Reading the mutations in a minibinder for a YtkA-like protein

The target is a YtkA-like domain-containing protein from Ferroacidibacillus organovorans, and the sequence used here may be just one of its domains.

Target sequence: MMRDVKLQSILSIALVMSGLLGCGNFQDALPSAVPAQKEGIRVTLLRFPAKLYELRWVRVRISVRLPSEMRRTQIQSVRVRATMLGMSMPAVEAVMRPVAPERYEGDVLFTMRGRWTIHFLLAIRGALYEQSDSIEVHS

The site is mostly loops, including the target's Glu54, Leu55 and Trp57, the stretch from Gly86 to Pro90, and Leu109, Thr111 and Met112. Strands contribute Glu93 and Asp107.

The binder has 82 residues in three helices, and at the outset it cannot be placed reliably on the target.

Starting sequence: PISEEEKDERFDSILDNNPKLQPLLKKMKKLLKKMRELNEAGKDDSPEYKRLAEEYQSVFREYEAKREKIKEEFERVERERQ

Co-folded model of the target and the binder:
């Protein structure tokens, strides 16, 4: 990333919440996301294809391990968001569903070739935590 | 002079409110919804899926071309304000 702008600081989402009591209050205030690693939260990418192709759905599986001070804390939600470097529009977002203890799964679509950032967004105790990684998508 | 963060926020607002982009965004969202439905049905290798994916790419390229023109004008105006 040559730009210093973080996805969370420029995110303008018309968030579609399934519950209508949406907590997508970003439009008026940018939600602060804490780097998950700094809080001892470990997000590990368990399954990710060795090659990614545009316009092909990718099943992403992660594990999330909380530090001991968060013992017995439930993760309220896990979301995955994929964005291209320096663009805000072609993001693909999904709610990741629990599939086993500490394991979450979601389907993501990369809509064109190039370098993408994949973001894992964890809502825990009303706070938002983020872990991101850079990936390459082929045509 | 405004910060890079303020510039980015202004640009995002310009994009979000641009009436020429809204139909393209809406069309892309509809196409993604259909593609997701086909994927969930195990039909992501079907001719219907391929057609939708090609249409999405076409609309996306049109969106990106318009976005780049808007970005060039925005950056020109910002330079003149300095």
């Amino acid at each position: 990333m040559m730009r210093d702008v973080k996805l969370q600081s420029i995110l303008s989402i018309a968030l579609v919440m399934s519950g209508l009591l949406g907590c997508g209050n970003f439009q008026d205030a940018l939600p602060s996301a804490v780097p998950a690693q700094k809080e001892g939260i470990r997000v590990t990418l368990l399954r990710f294809p060795a090659k990614l192709y545009e316009l092909r759905w990718v099943r992403v599986r992660i594990s999330v391990r909380l530090p001991s001070e968060m013992r017995r804390t439930q993760i309220q939600s896990v979301r995955v968001r994929a964005t291209m470097l320096g663009m805000s529009m072609p993001a693909v977002e999904a709610v990741m569903r629990p599939v086993a203890p500490e394991r979450y799964e979601g389907d993501v679509l990369f809509t064109m070739r190039g370098r993408w950032t994949i973001h894992f967004l964890l809502a825990i105790r009303g706070a938002l935590y983020e872990q991101s990684d850079s990936i390459e998508v082929h045509s | 002079p405004i910060s890079e963060e303020e510039k980015d926020e202004r640009f995002d607002s310009i994009l979000d409110n641009n009436p020429k982009l809204q139909p393209l965004l809406k069309k892309m969202k509809k196409l993604l919804k259909k593609m997701r439905e086909l994927n969930e049905a195990g039909k992501d290798d079907s001719p219907e899926y391929k057609r939708l994916a090609e249409e999405y790419q076409s609309v996306f390229r049109e969106y990106e071309a318009k976005r780049e023109k808007i970005k060039e004008e925005f950056e020109r105006v910002e330079r003149e304000r300095q």

Each candidate is made from the best design so far, called the parent, and compared with it. The structures are all computed, so every effect on binding is a prediction, not a measurement.

The first candidate carries N39H, and the predicted effect is strongly positive. The binder now has a well-defined placement, with His39 on helix 2 resting against the target's Trp57 and Asp107 and hydrogen bonding to the latter. Histidine offers both a flat ring and polar nitrogens, which plausibly suits an aromatic and an acidic neighbor better than asparagine does. This candidate becomes the parent.

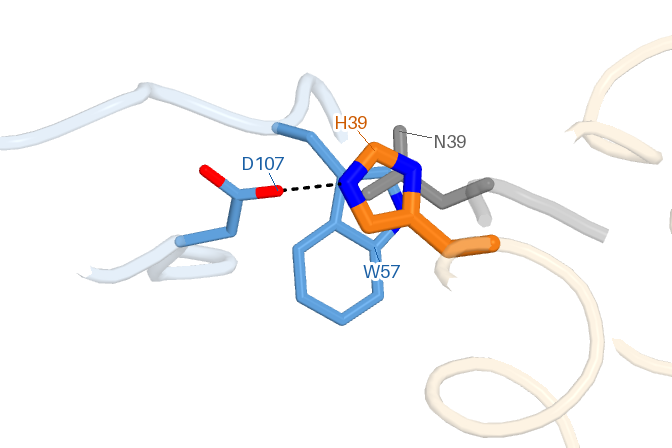
N39H beside the target's Trp57 and Asp107, with the old side chain in gray, the new one in orange and target residues in blue. These views use one predicted model apiece and draw its polar contacts as dashes; a bond that most other predictions lack is treated as absent in the text.

For M28Y+R67H, the predicted effect is negative. On helix 2, Met28 only grazes the target's Pro90, whereas tyrosine leans on it and hydrogen bonds to its backbone. On helix 3, His67 keeps the arginine's contact with the target's Met87 and adds Ser88. These look like gains, but the binder's Leu32 loses the target's Thr111. The cost cannot be assigned to either mutation, and the parent stays.

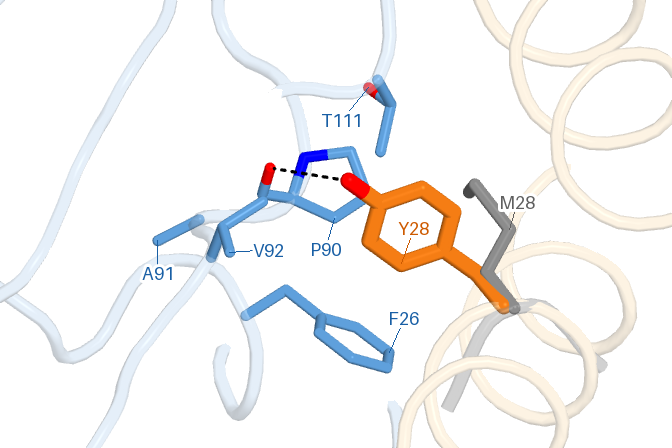
M28Y with the target's Phe26, Pro90, Ala91, Val92 and Thr111.

I14T has a neutral predicted effect and is not kept. Neither isoleucine nor threonine at this helix 1 position makes steady contact with the target. Elsewhere, the binder's Arg36 loses touch with the target's Ala94 at no evident cost.

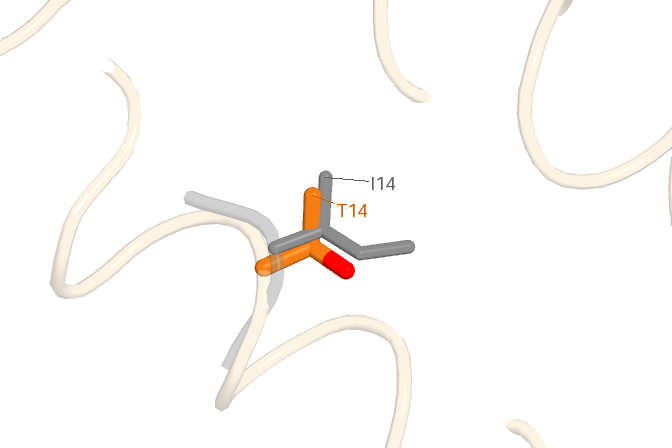
I14T, with no target residue close enough to be drawn.

With D12T+D44W, the predicted effect is negative, so the parent stands. Asp12 on helix 1 brushes the target's Gly86 and Met87, and threonine does much the same while also skimming Ser88. The binder's loop residue Asp44 lightly touches the target's Trp57, but tryptophan there finds no steady partner. Trading a charge for a large, unpartnered ring may be unfavorable, though neither mutation is tested alone.

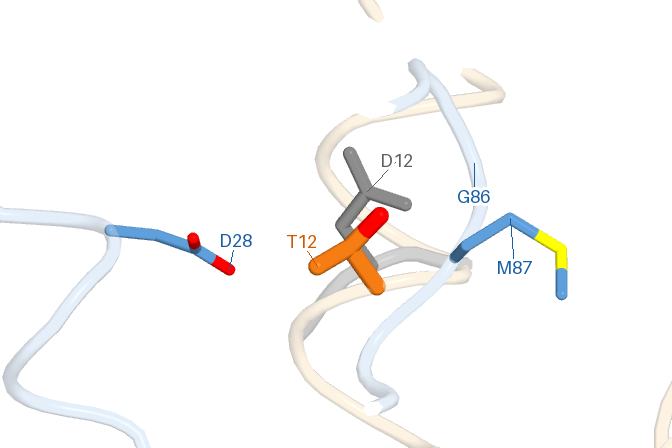
D12T with the target's Asp28, Gly86 and Met87.

L32F+M35E+Y56K comes next, and its predicted effect is strongly negative. The binder sits differently on the target. On helix 2, Phe32 keeps the leucine's contact with the target's Thr111 and also reaches Leu55. However, Glu35 loses the methionine's faint contacts with the target's Trp57 and Leu109, and Lys56 on helix 3 gives up the tyrosine's hold on Leu55 and Thr111. Charged side chains are probably a poor match for this largely nonpolar patch. The candidate is dropped.

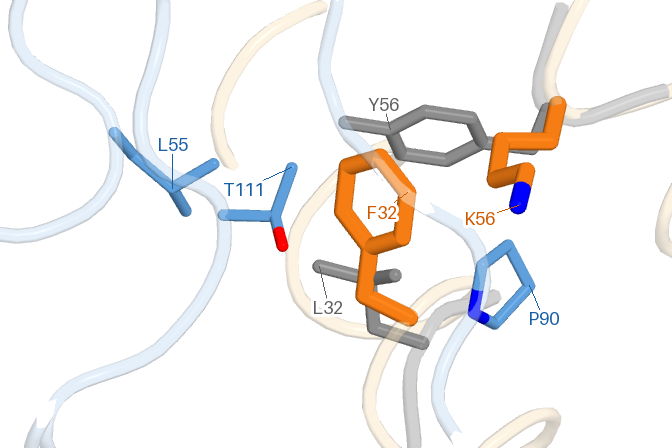
L32F and Y56K with the target's Leu55, Pro90 and Thr111.

The predicted effect of I70V is neutral. This helix 3 position has no lasting contact with the target before or after, so removing a methyl group presumably matters little. The parent is unchanged.

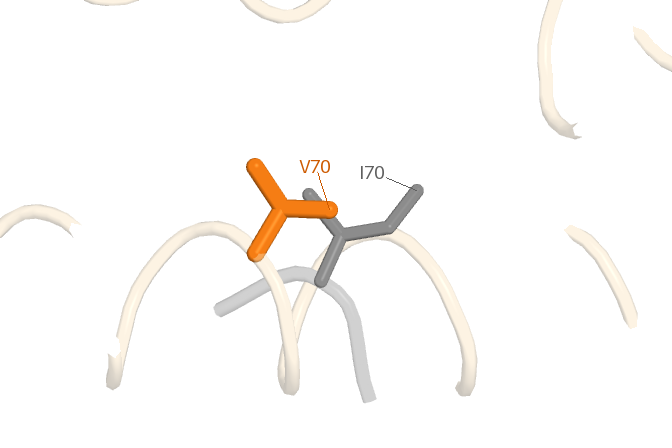
I70V, with no target residue in drawing range.

D12N+L32F+Y56L has a strongly negative predicted effect and is discarded. The binder can no longer be placed with confidence, leaving no new contacts to interpret. In the parent, Leu32 and Tyr56 both lean on the target's Thr111. This candidate and the earlier triple mutant each enlarge residue 32 and replace Tyr56. Since leucine at 56 is uncharged, charge cannot explain both results, and shape may matter too.

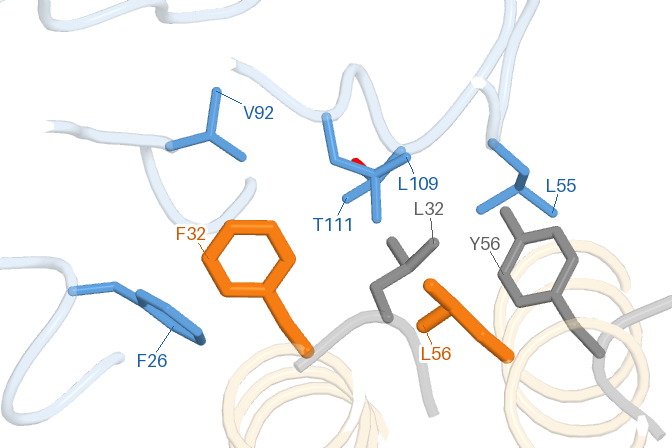
L32F and Y56L with the target's Phe26, Leu55, Val92, Leu109 and Thr111.

For D12R+R36H+R67Y, the predicted effect is negative, and the parent remains. Arg36 on helix 2 lies against the target's Trp57 and Ala94 and hydrogen bonds to the backbone of Glu93 and Asp107. Histidine keeps the packing but not the bonds. The binder shifts, with its Arg12 just grazing the target's Ser88, and its Tyr67 staying on Met87 while bonding to the Gly86 backbone. The lost bonds might contribute, but the mutations cannot be separated.

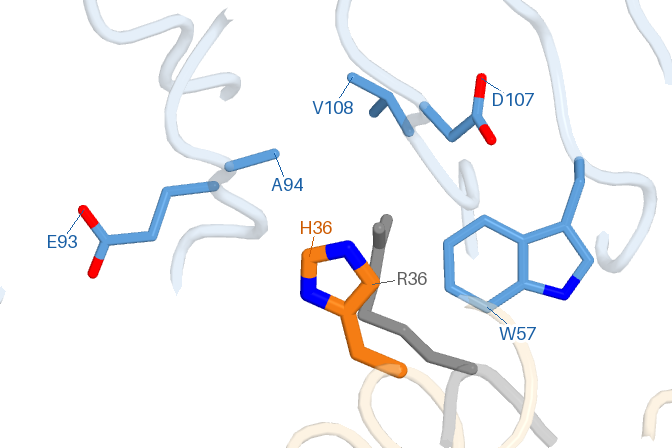
R36H with the target's Trp57, Glu93, Ala94, Asp107 and Val108.

D12A+A41Q leaves the prediction about where it was, a neutral effect, and is not carried forward. Alanine gives up the light contacts of Asp12 with the target's Gly86 and Met87, which suggests they are worth little. Position 41 on helix 2 has no steady partner with either side chain.

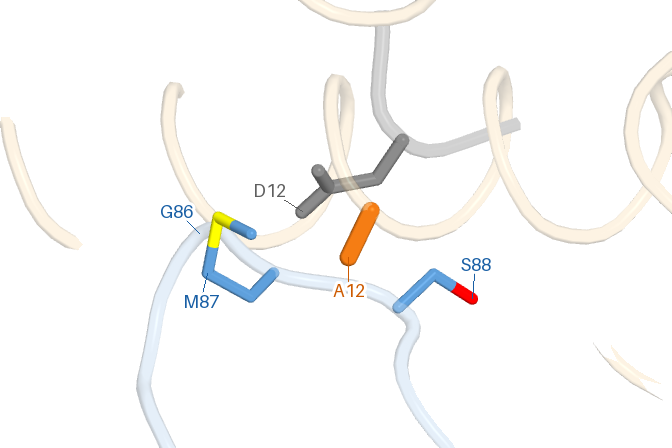
D12A with the target's Gly86, Met87 and Ser88.

The candidate D12Q+R36Y has a negative predicted effect. The binder's Gln12 gains a hydrogen bond to the target's Ser88, while Tyr36 lies against Leu20 and Trp57 without the arginine's backbone bonds. As the binder shifts, its Glu40 forms a salt bridge with the target's Arg97 but also approaches Asp107, where like charges may repel. Both candidates with a ring at 36 have now moved and fared worse, though each carries other mutations. The parent stays.

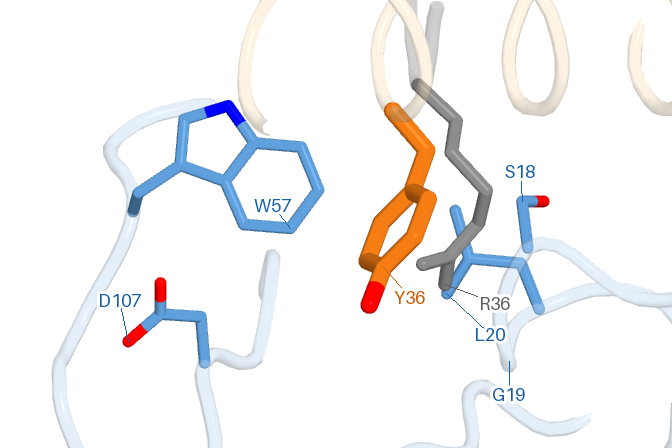
R36Y with the target's Ser18, Gly19, Leu20, Trp57 and Asp107.

With V77A, the predicted effect is neutral and the parent is retained. The position lies near the end of helix 3, where neither side chain engages the target.

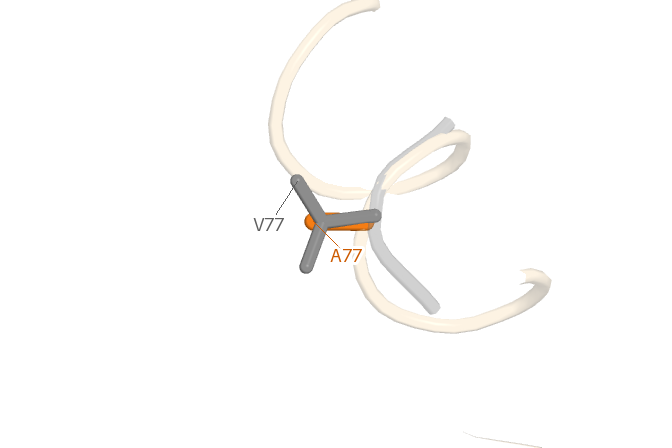
V77A, with no target residue near enough to show.

D12E is likewise neutral in its predicted effect. The longer acid makes fuller contact with the target's Gly86 and Met87, and the binder's Leu25 settles against Ser88. The contacts do not explain why this brings no benefit, but with the alanine result it suggests that position 12 matters little. The mutation is not kept.

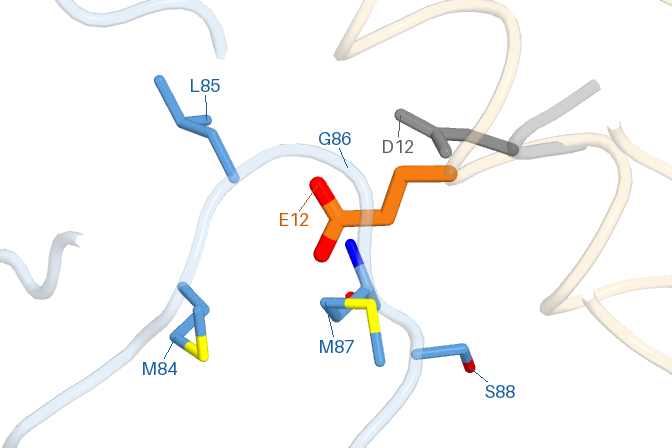
D12E with the target's Met84, Leu85, Gly86, Met87 and Ser88.

For L32T+Y56T, the predicted effect is neutral, leaving the parent in place. The smaller Thr32 and Thr56 only skim the target's Thr111 and Leu55, respectively, and the binder's Tyr63 loses the target's Met89. Neighbors appear to compensate: the binder's Leu25, Met35 and Phe60 now rest on the target's Ser88, Leu109 and Thr111, respectively. Tyr56 is therefore replaceable in some settings, which casts more suspicion on L32F in the earlier candidates without isolating it.

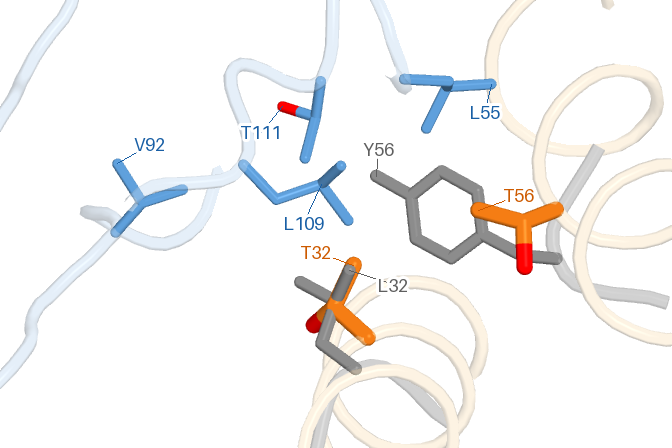
Y56T and L32T with the target's Leu55, Val92, Leu109 and Thr111.

L21I+R36Q+F60R has a positive predicted effect. Phe60 on helix 3 lies against the target's Met89 and Met112, whereas Arg60 forms a salt bridge with Glu54 and a hydrogen bond to the Thr111 backbone. The binder's Gln36 keeps only the target's Trp57, so the backbone bonds of Arg36 are dispensable here. Position 21 on helix 2 remains out of contact, while the binder's Leu25 and Glu64 gain the target's Ser88 and Met112, respectively. Arginine's long reach to an acidic partner is a plausible source of the gain, but it is not tested alone. All three mutations pass into the new parent.

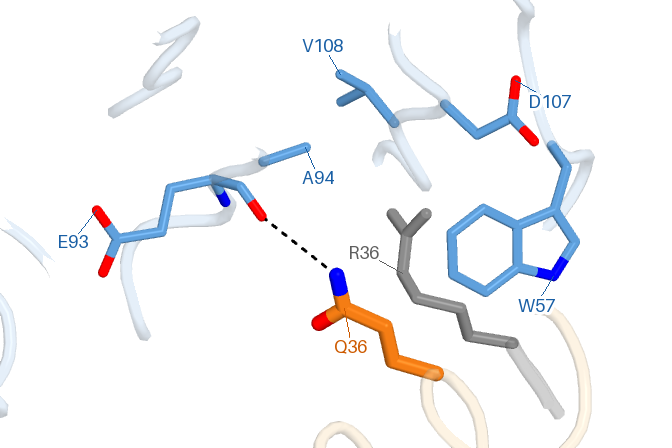
R36Q with the target's Trp57, Glu93, Ala94, Asp107 and Val108.

The predicted effect of Q36M is neutral, so glutamine stays. Both side chains rest on the target's Trp57, suggesting that a flexible chain of this length serves whether or not it is polar.

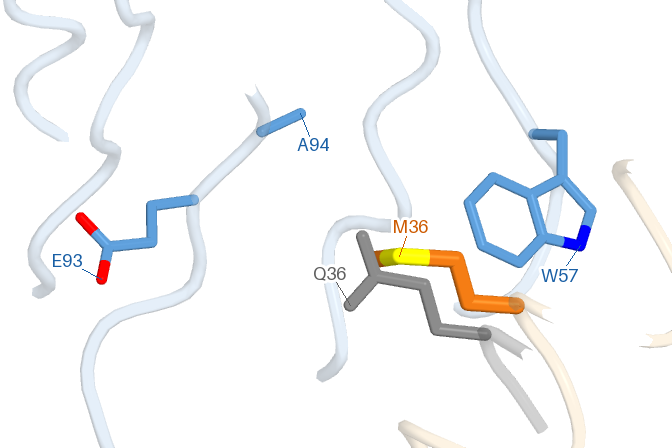
Q36M with the target's Trp57, Glu93 and Ala94.

D16L+Y49R also gives a neutral predicted effect. Leucine on helix 1 loses the hydrogen bond from Asp16 to the target's Ser88. On helix 3, arginine swaps the bond from Tyr49 to the target's Trp57 for one to the Leu55 backbone. The binder shifts, its Leu15 and Leu25 leaving the target's Ser88 as its Met35 meets Leu109. Gains and losses may cancel, and the parent is kept.

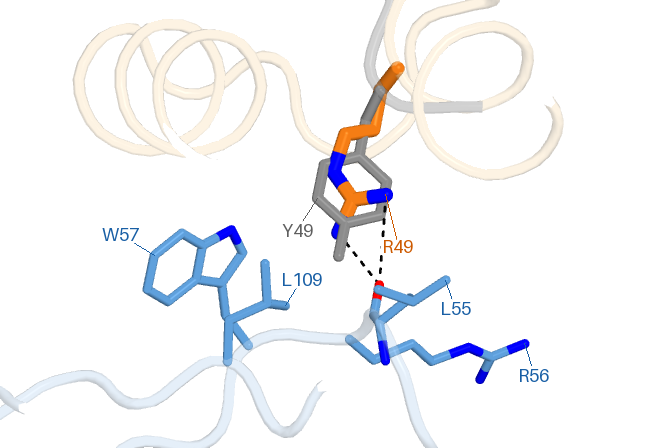
Y49R with the target's Leu55, Arg56, Trp57 and Leu109.

With E64V+R67H, the predicted effect is positive, and the candidate becomes the parent. On helix 3, Glu64 touches the target's Met112, while valine contacts both Met87 and Met112, a nonpolar setting that probably suits it better than a charge. His67 stays on Met87 and bonds to the target's backbone at Ser88, where the parent's arginine uses Gly86. The binder shifts: its Leu15, Asp16 and Leu25 release the target's Ser88, its Leu25 and Met28 settle on Pro90, and its Arg60 reaches Met89. R67H fared worse alongside M28Y in an earlier parent, so its value may depend on context, and the credit here belongs to the pair.

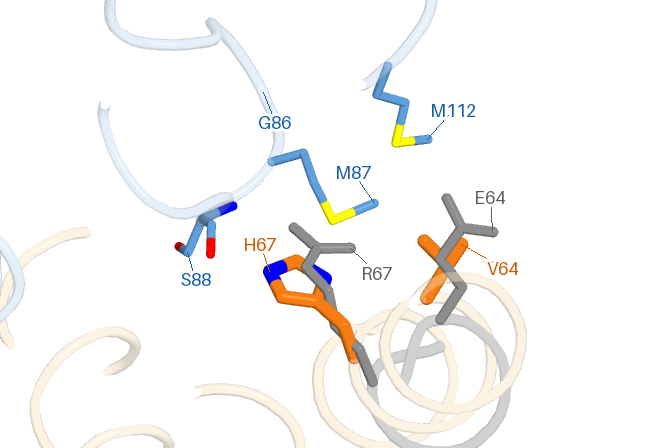
R67H and E64V with the target's Gly86, Met87, Ser88 and Met112.

This is the best design overall, carrying L21I+R36Q+N39H+F60R+E64V+R67H. It is predicted to be far better than the start, with a confidently modeled interface formed by helices 2 and 3.

Final sequence: PISEEEKDERFDSILDNNPKIQPLLKKMKKLLKKMQELHEAGKDDSPEYKRLAEEYQSVRREYVAKHEKIKEEFERVERERQ

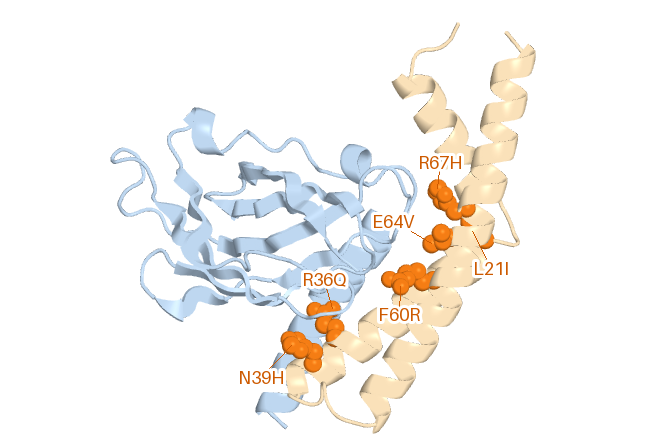
The whole final complex, with the target in pale blue, the binder in pale orange and side chains that differ from the start as orange spheres.

For this target, the predictions favor histidine at binder position 39, against the target's Trp57 and Asp107, the only gain traced to a single mutation. Beside it they favor a flexible side chain at 36, such as glutamine or methionine. On helix 3 they favor arginine at 60 for the target's Glu54 and Thr111 backbone, a small nonpolar residue at 64 for Met87 and Met112, and histidine at 67 for Met87 and the Ser88 backbone, each supported only in combination.

Around these positions, the binder's Leu25, Met28 and Lys29 cover the target's Pro90, its Tyr63 meets Ser88 and Met89, and its Tyr49 bonds to Trp57. The binder's Leu32 and Tyr56 cover the patch at Leu55 and Thr111, where a pair of threonines is also tolerated. The predictions disfavor combinations that put phenylalanine at 32 while replacing Tyr56, charges at both 35 and 56, or a ring at 36, and they show little to gain from the changes tried at 12, 14, 41, 70 and 77.